Target, the archaeal protein translation factor SUI1 homolog: MAEDLFGLPGETDVFEEIAKSEQKIKVTTATRRYGKKITVVQGFDKHVDVKGVCKQLKQELACGGTVKGDTIELQGDHQKKIKPILVRLGFSESAITD

Starting nanobody (VHH): ELQLVESGGGLVQAGGSLTVSCAASGDISIYDLLGWSRQAPGKERELVAEIARNWYIYYADTVKGRFTISRDNAKNTLYLQMNSLKPEDTAMYYCAASRRVPGGIETHWGQGTQVTVSG

A model of the two together, with the target as the first chain:
Amino acid sequence: MAEDLFGLPGETDVFEEIAKSEQKIKVTTATRRYGKKITVVQGFDKHVDVKGVCKQLKQELACGGTVKGDTIELQGDHQKKIKPILVRLGFSESAITD
Amino acid sequence: ELQLVESGGGLVQAGGSLTVSCAASGDISIYDLLGWSRQAPGKERELVAEIARNWYIYYADTVKGRFTISRDNAKNTLYLQMNSLKPEDTAMYYCAASRRVPGGIETHWGQGTQVTVSG
């Protein structure tokens, strides 16, 4: 029976699950209608709160954006800014390709 | 010392929805695990939902699909959206923040907010 950092018994150790997962987060750009650039962030593990991550990215970048499945689309070309922000949000730098 | 204050509890009819919030006095982004637990009268405190520093989420089976944990690091706030509430969800709901430190684990608990589901 696993216990979490709160000392409560649980059926799943969240940190063991994170250690077993191998995320390959990919940051790219794409061009949409009328030549507008978007930034695409994808490859999150299925247990990640992608909507929460998207909200933090939108706040940090002061831009619009949406979640489609496990993919974040942000208005504008922010490709160079994404990795530092994700690292501050707790993602491993080695798991991010931009 | 980090202080956690829950709010948003109350009385709700079965099938209804409620959001509880946990306001932190400091930076929640430095904690390895944030979460919600609950304790009903005469029962032991049980885990409800957890969200890790890297946004990885876990739910207890009894709430999966009905409850949604979320966090806003800019506001230092943790949320629990509870939908399709049942009388069995009646409990005091506690938020917690925990991190590994030299010499052990540092854990902070709120004082709780009461959720009562009538039905």
């Amino acid at each position: 029976m696993a216990e979490d950092l709160f000392g409560l018994p649980g059926e799943t150790d969240v940190f063991e699950e994170i250690a077993k997962s191998e995320q390959k987060i990919k940051v790219t750009t794409a061009t949409r209608r009328y030549g507008k650039k978007i930034t695409v962030v994808q490859g999150f593990d299925k247990h990640v709160d992608v909507k929460g991550v998207c909200k933090q990215l939108k706040q940090e970048l002061a831009c619009g954006g949406t979640v489609k499945g496990d993919t974040i689309e942000l208005q504008g070309d922010h490709q160079k800014k994404i990795k530092p922000i994700l690292v501050r949000l707790g993602f491993s730098e080695s798991a991010i390709t931009d | 010392e980090l202080q956690l204050v829950e709010s948003g509890g109350g009385l709700v009819q079965a099938g209804g929805s409620l959001t509880v919030s946990c306001a932190a006095s400091g930076d929640i982004s430095i904690y390895d695990l944030l979460g919600w637990s609950r304790q009903a009268p005469g029962k032991e405190r049980e885990l409800v939902a957890e969200i890790a520093r890297n946004w990885y989420i876990y739910y207890a089976d009894t709430v999966k699909g009905r409850f949604t944990i979320s966090r806003d690091n800019a506001k230092n706030t943790l949320y629990l959206q509870m939908n399709s509430l049942k009388p069995e969800d009646t409990a005091m709901y506690y938020c917690a923040a925990s991190r590994r430190v030299p010499g052990g684990i540092e854990t902070h608990w709120g004082q709780g907010t009461q959720v009562t589901v009538s039905g």

The site took in the target's N-terminal loop around Leu5 and Phe6, a helix carrying Val14 to Ile18, the stretch from Asp45 to Gln56, and Leu89 to Phe91. The binder's CDR3 and nearby framework lay against the N-terminal loop, while CDR2 covered most of the rest. Numbering is sequential along each chain rather than by an antibody scheme, and all substitutions are in the binder. None of these binders was made or assayed; both structures and binding effects are predictions.

## Variant 1: positions 56 and 58

In simulations of the complex, the p.Tyr56Asn + p.Tyr58Leu variant was predicted to bind far less favorably than the starting design. In CDR2, Tyr56 had hydrogen-bonded to target His47 and lain against Glu17, Ile18 and Asp45, while Tyr58 had covered target Thr12 and Val14. The variant could not be placed reliably. Losing aromatic surface was a plausible cause, but the two effects could not be separated.

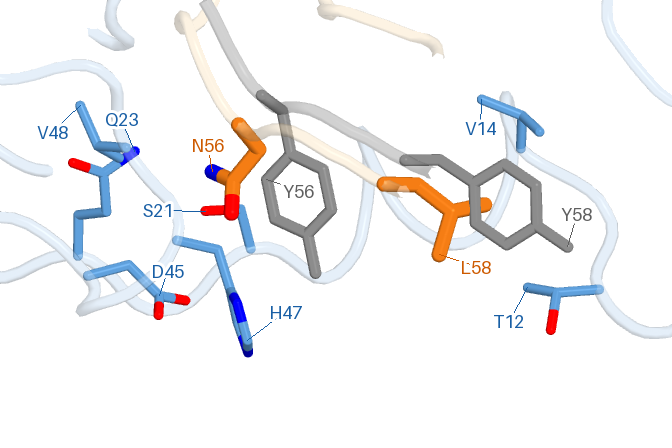
Close-up of p.Tyr56Asn + p.Tyr58Leu, with old side chains in gray, new ones in orange, and target residues including Thr12, Val14, Asp45 and His47 in blue. Dashes in these pictures mark polar contacts in a single prediction; the description keeps to bonds found in a majority of the models.

## Variant 2: position 33

Computed against the starting design, p.Leu33Gly was positive for binding and was carried forward. Leu33 in CDR1 had contacted target Leu5, Phe6 and Phe15; glycine only grazed the first two. Elsewhere, binder Asn54 gained a backbone hydrogen bond with target Leu89 as binder Trp55 lost its own bond to that residue. Removing bulk may have let CDR2 settle differently.

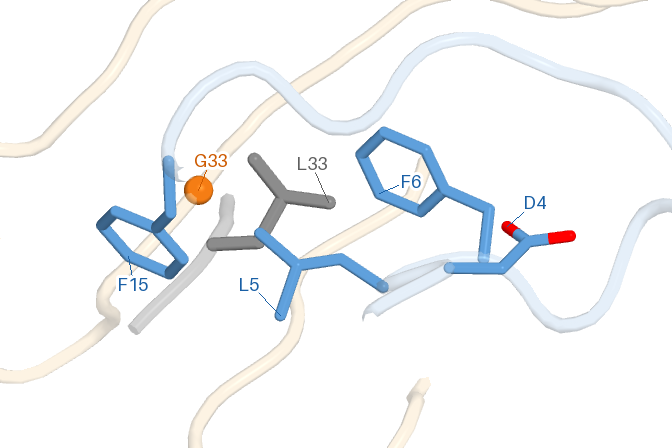
The p.Leu33Gly substitution beside target Asp4, Leu5, Phe6 and Phe15.

## Variant 3: position 105

With p.Ile105Leu, the binder was predicted to be about as tight as the best design so far, and the change was not kept. Ile105 in CDR3 had rested on target Leu5, whereas leucine only brushed Asp4, Leu5 and Gly7. That hydrophobic contact seemed to contribute little.

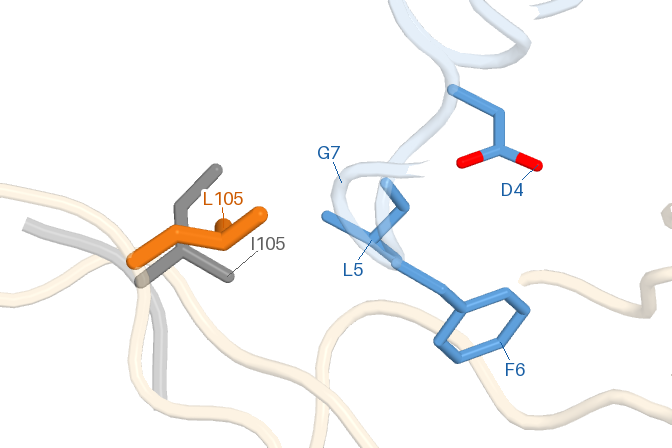
The p.Ile105Leu substitution with target Asp4 to Gly7.

## Variant 4: position 54

The p.Asn54Phe variant was modelled as binding far less favorably than the best design so far. Asn54 in CDR2 had shared a backbone hydrogen bond with target Leu89 and touched Phe91. No dependable binding geometry emerged with phenylalanine, perhaps because the ring crowded this patch or distorted the loop.

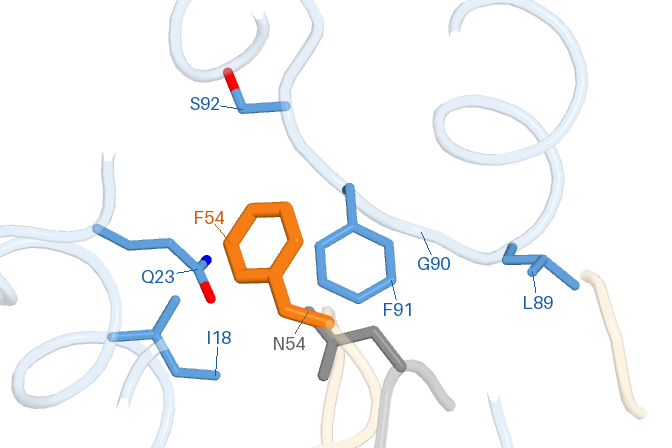
Close-up of p.Asn54Phe near target Leu89, Gly90 and Phe91.

## Variant 5: position 57

The computed effect of p.Ile57Asp was strongly negative for binding relative to the best design so far. Ile57 in CDR2 had paired its backbone with that of target His47, and the variant's placement was uncertain. Repulsion between the new carboxylate and nearby target Asp49 was one possible explanation.

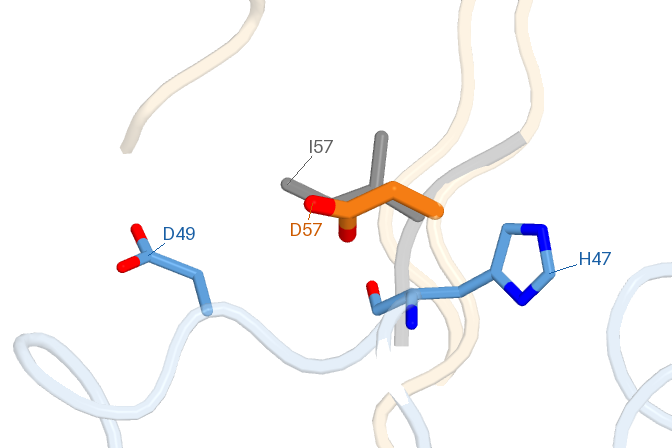
The p.Ile57Asp variant laid onto the earlier pose, with target His47 and Asp49.

## Variant 6: positions 100 and 107

The pair p.Arg100Trp + p.Thr107Ile gave a much looser predicted binder than the best design so far. In CDR3, Trp100 kept contact with target Phe15 but lacked arginine's salt bridges to Glu3 and Asp13. Binder Ile107 still touched target Phe6 but could not replace threonine's hydrogen bond to the Leu5 backbone. Either polar loss could have mattered, as could the loss of the bond between binder Asn54 and target Leu89.

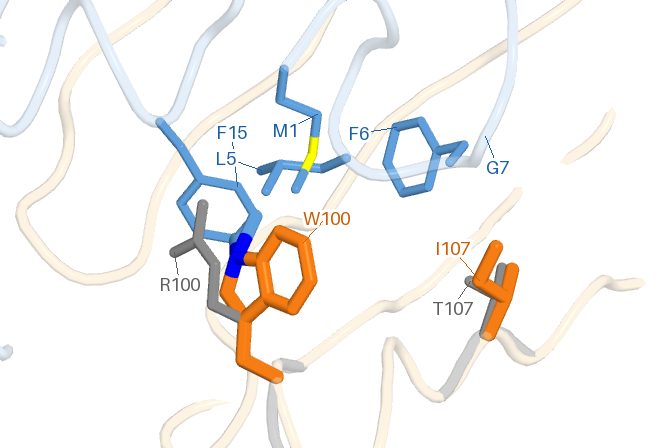
Close-up of p.Arg100Trp + p.Thr107Ile, the old binder laid onto the new pose, with target Met1, Leu5, Phe6 and Phe15.

## Variant 7: position 55

In simulations, the p.Trp55Phe variant was predicted to bind more favorably than the best design so far, and the substitution was retained. The smaller CDR2 ring still lay on target Asp49, Gly52, Val53 and Gln56, and the backbone hydrogen bond to Asp49 survived; only contact with target Leu89 dropped away. Phenylalanine may have fitted against the helix more easily, although no new contact explained the gain.

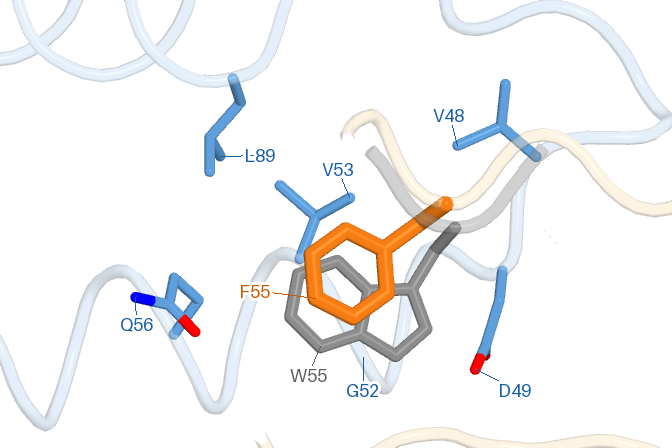
The p.Trp55Phe substitution among target Asp49, Gly52, Val53, Gln56 and Leu89.

## Variant 8: position 35

Computed against the best design so far, p.Gly35Met was negative for binding. Gly35 in CDR1 had only skimmed target Phe6, and methionine found no lasting contact. The binder shifted, and its Glu50, Ala52 and Asn54 lost packing against target Phe6, Val14 and Leu89, respectively. There was probably too little room for a long side chain.

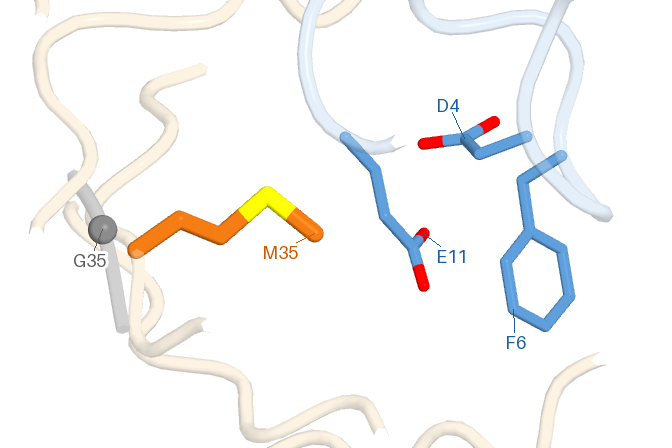
Close-up of p.Gly35Met with target Asp4, Phe6 and Glu11.

## Variant 9: position 58

With p.Tyr58Arg, the binder was predicted to be tighter than the best design so far, and the substitution was carried forward. Tyrosine had by then touched only target Thr12. Arginine formed salt bridges with target Glu11 and Glu17, hydrogen-bonded to the Thr12 backbone and lay against Val14. A long, positive hydrogen-bond donor appeared to suit this acidic patch.

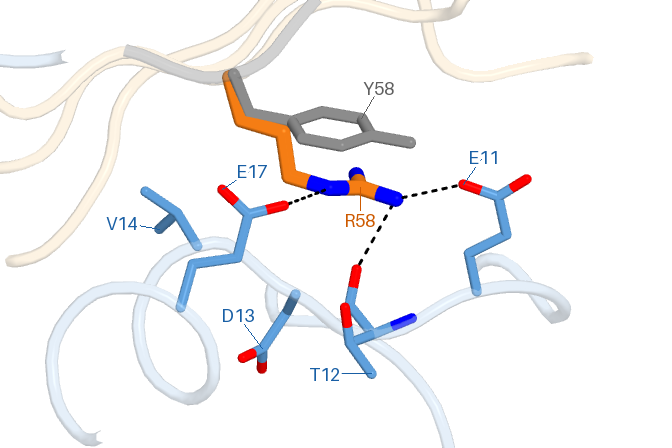
The p.Tyr58Arg substitution beside target Glu11, Thr12, Val14 and Glu17.

## Variant 10: positions 56 and 57

In the modelled complex, p.Tyr56Arg + p.Ile57Thr bound less favorably than the best design so far. Arg56 gained a salt bridge with target Asp45 but gave up tyrosine's contacts with Val14 and Ile18. Binder Thr57 added a hydrogen bond to the target His47 backbone and lost contact with Asp49. The added polar bonds apparently did not repay the lost packing.

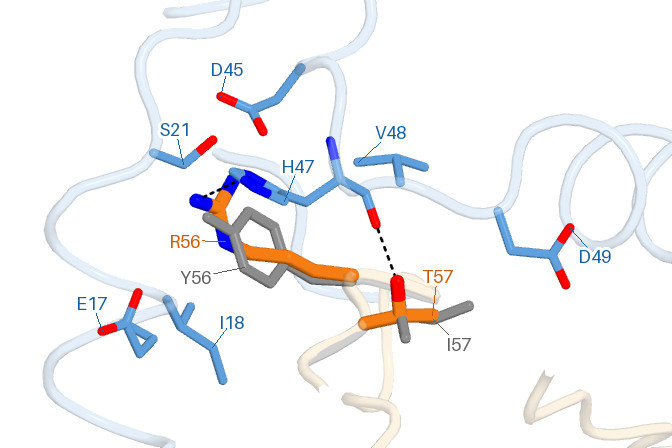
Close-up of p.Tyr56Arg + p.Ile57Thr with target Glu17, Ile18, Asp45, His47 and Asp49.

## Variant 11: positions 55 and 96

The computed outcome of p.Phe55Trp + p.Ala96Val was strongly negative for binding against the best design so far. The restored tryptophan reached target Phe91 and hydrogen-bonded to the Leu89 backbone, while binder Asn54 lost its bond there. In CDR3, Val96 touched target Phe6 as alanine had. Variant 7 suggested that tryptophan bore part of the cost; valine may have added crowding, but was not tried alone.

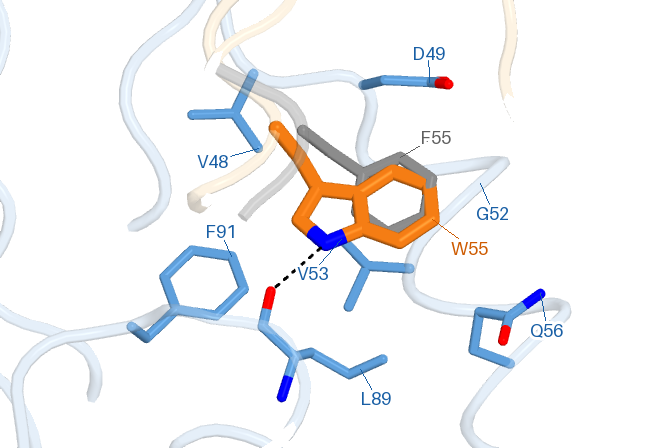
The p.Phe55Trp substitution with target Asp49, Gln56, Leu89 and Phe91.

## Variant 12: position 56

On its own, p.Tyr56Arg gave a looser predicted binder than the best design so far. Arginine kept the hydrogen bond to target His47 and formed salt bridges with Glu17 and Asp45, but again left Val14 and Ile18. Binder Arg58 also lost packing against target Val14 and Glu17. Despite the nearby acids, this position seemed to need the ring more than a charge.

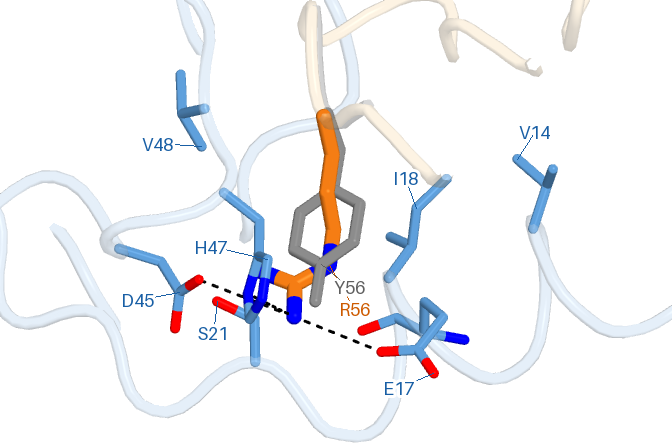
Close-up of p.Tyr56Arg among target Val14, Glu17, Ile18, Asp45 and His47.

## Variant 13: position 54

Simulations predicted that the p.Asn54Leu variant would bind far less favorably than the best design so far. Asparagine had sat against target Gly90 and Phe91, its backbone bonded to Leu89; with leucine, no trustworthy pose was found. Since leucine is smaller than phenylalanine, the problem at this position probably went beyond ring bulk.

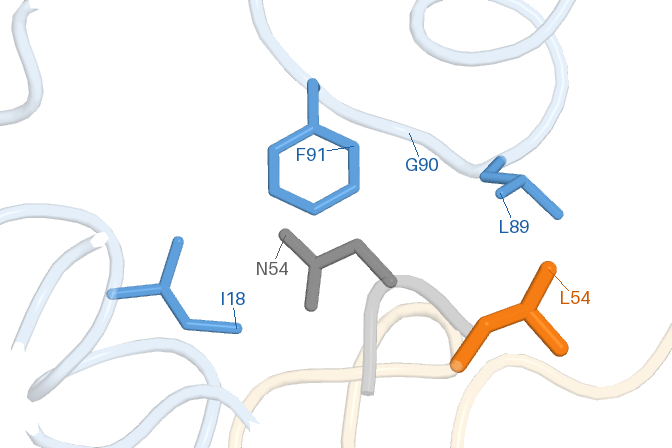
The p.Asn54Leu variant laid onto the earlier pose, with target Ile18, Leu89, Gly90 and Phe91.

## Variant 14: position 58

Computed against the best design so far, p.Arg58His was roughly flat for binding, and arginine stayed. Histidine touched and hydrogen-bonded to target Glu17, without arginine's salt bridges or its bond to target Thr12. A polar contact with Glu17, common to both, may therefore have mattered more than a full charge.

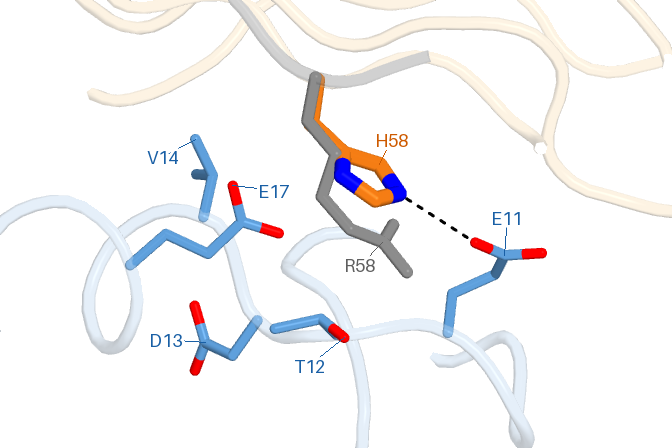
The p.Arg58His substitution near target Glu11, Thr12, Val14 and Glu17.

## Variant 15: positions 98 and 105

With p.Ser98Gly + p.Ile105Asn, the binder was predicted to be tighter than the best design so far, and both CDR3 substitutions were kept. Gly98 lost serine's hydrogen bond to the target Leu5 backbone and most of its contact with Leu5 and Phe6. Binder Asn105 supplied a bond to that same backbone while still resting on Leu5. This handover may have improved the geometry, but neither substitution could be credited separately.

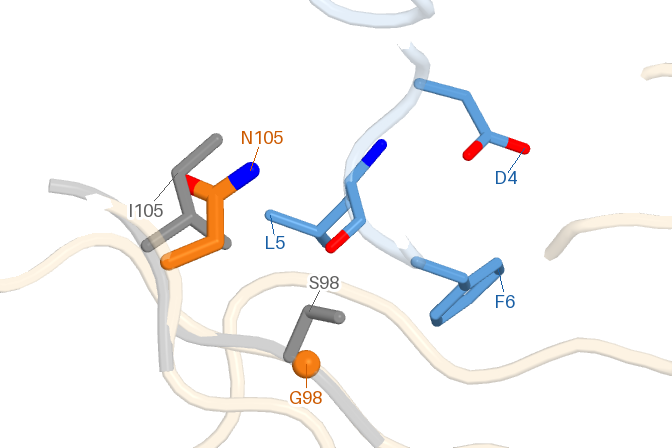
Close-up of p.Ser98Gly + p.Ile105Asn with target Asp4, Leu5 and Phe6.

## Variant 16: position 54

From the simulations, the p.Asn54Val variant was expected to bind far less favorably than the best design so far. Valine held none of asparagine's contacts with target Leu89 to Phe91. In the binder framework, Asp72 lost its salt bridge with target Lys55, and Asn73 its hydrogen bond to target Gln56. Asparagine readily adopts turn conformations that valine, leucine and phenylalanine disfavor, which could explain all three results.

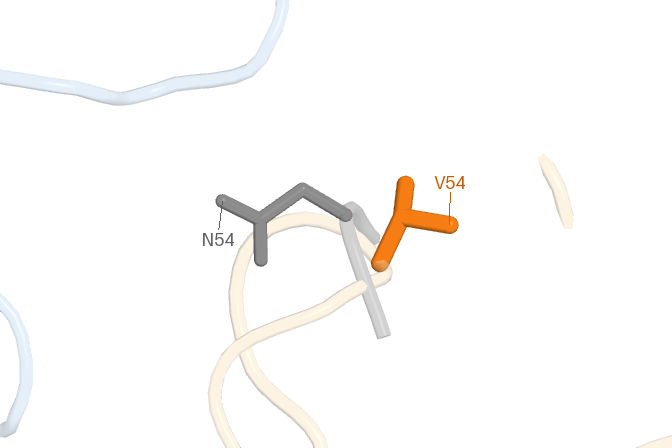
Close-up of p.Asn54Val, with the old binder laid onto the new pose.

## The resulting design

The best design overall was variant 15: ELQLVESGGGLVQAGGSLTVSCAASGDISIYDGLGWSRQAPGKERELVAEIARNFYIRYADTVKGRFTISRDNAKNTLYLQMNSLKPEDTAMYYCAAGRRVPGGNETHWGQGTQVTVSG

It carried p.Leu33Gly + p.Trp55Phe + p.Tyr58Arg + p.Ser98Gly + p.Ile105Asn. Its interface was modelled with confidence, and its predicted binding was far better than that of the starting design.

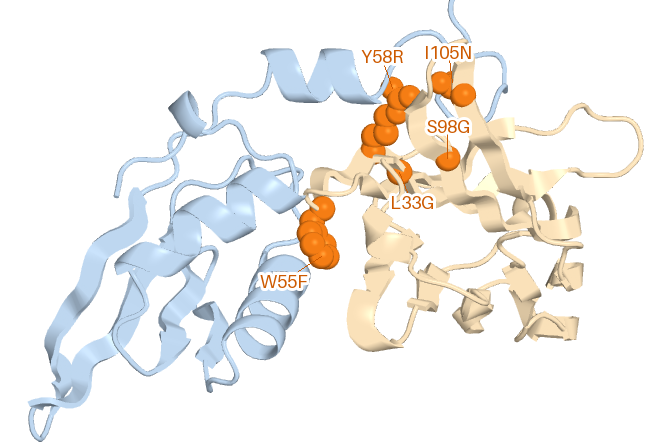
The whole final complex, with the target in pale blue, the binder in pale orange, and side chains that differ from the start as orange spheres.

## What this target wants

The predictions favored an interface carried by binder positions 54 to 58. They preferred asparagine at 54 beside target Leu89, phenylalanine over tryptophan at 55 against the helix, and tyrosine at 56 spanning target Val14, Ile18 and His47. Position 57 was best left as isoleucine, its backbone paired with target His47, and 58 suited a donor able to reach target Glu17, whether arginine or histidine.

Around target Leu5 and Phe6, the predictions favored glycine at binder positions 33 and 35, and Gly98 together with Asn105. The best design also kept its small Ala96, its Arg100 and the hydrogen-bonding Thr107, although these were only changed in pairs. The models argued against hydrophobic residues at 54, arginine at 56, aspartate at 57 and bulk at 35. Extra contacts were no guarantee: new salt bridges at 56 came with weaker predicted binding, while smaller side chains at 33 and 55 improved it.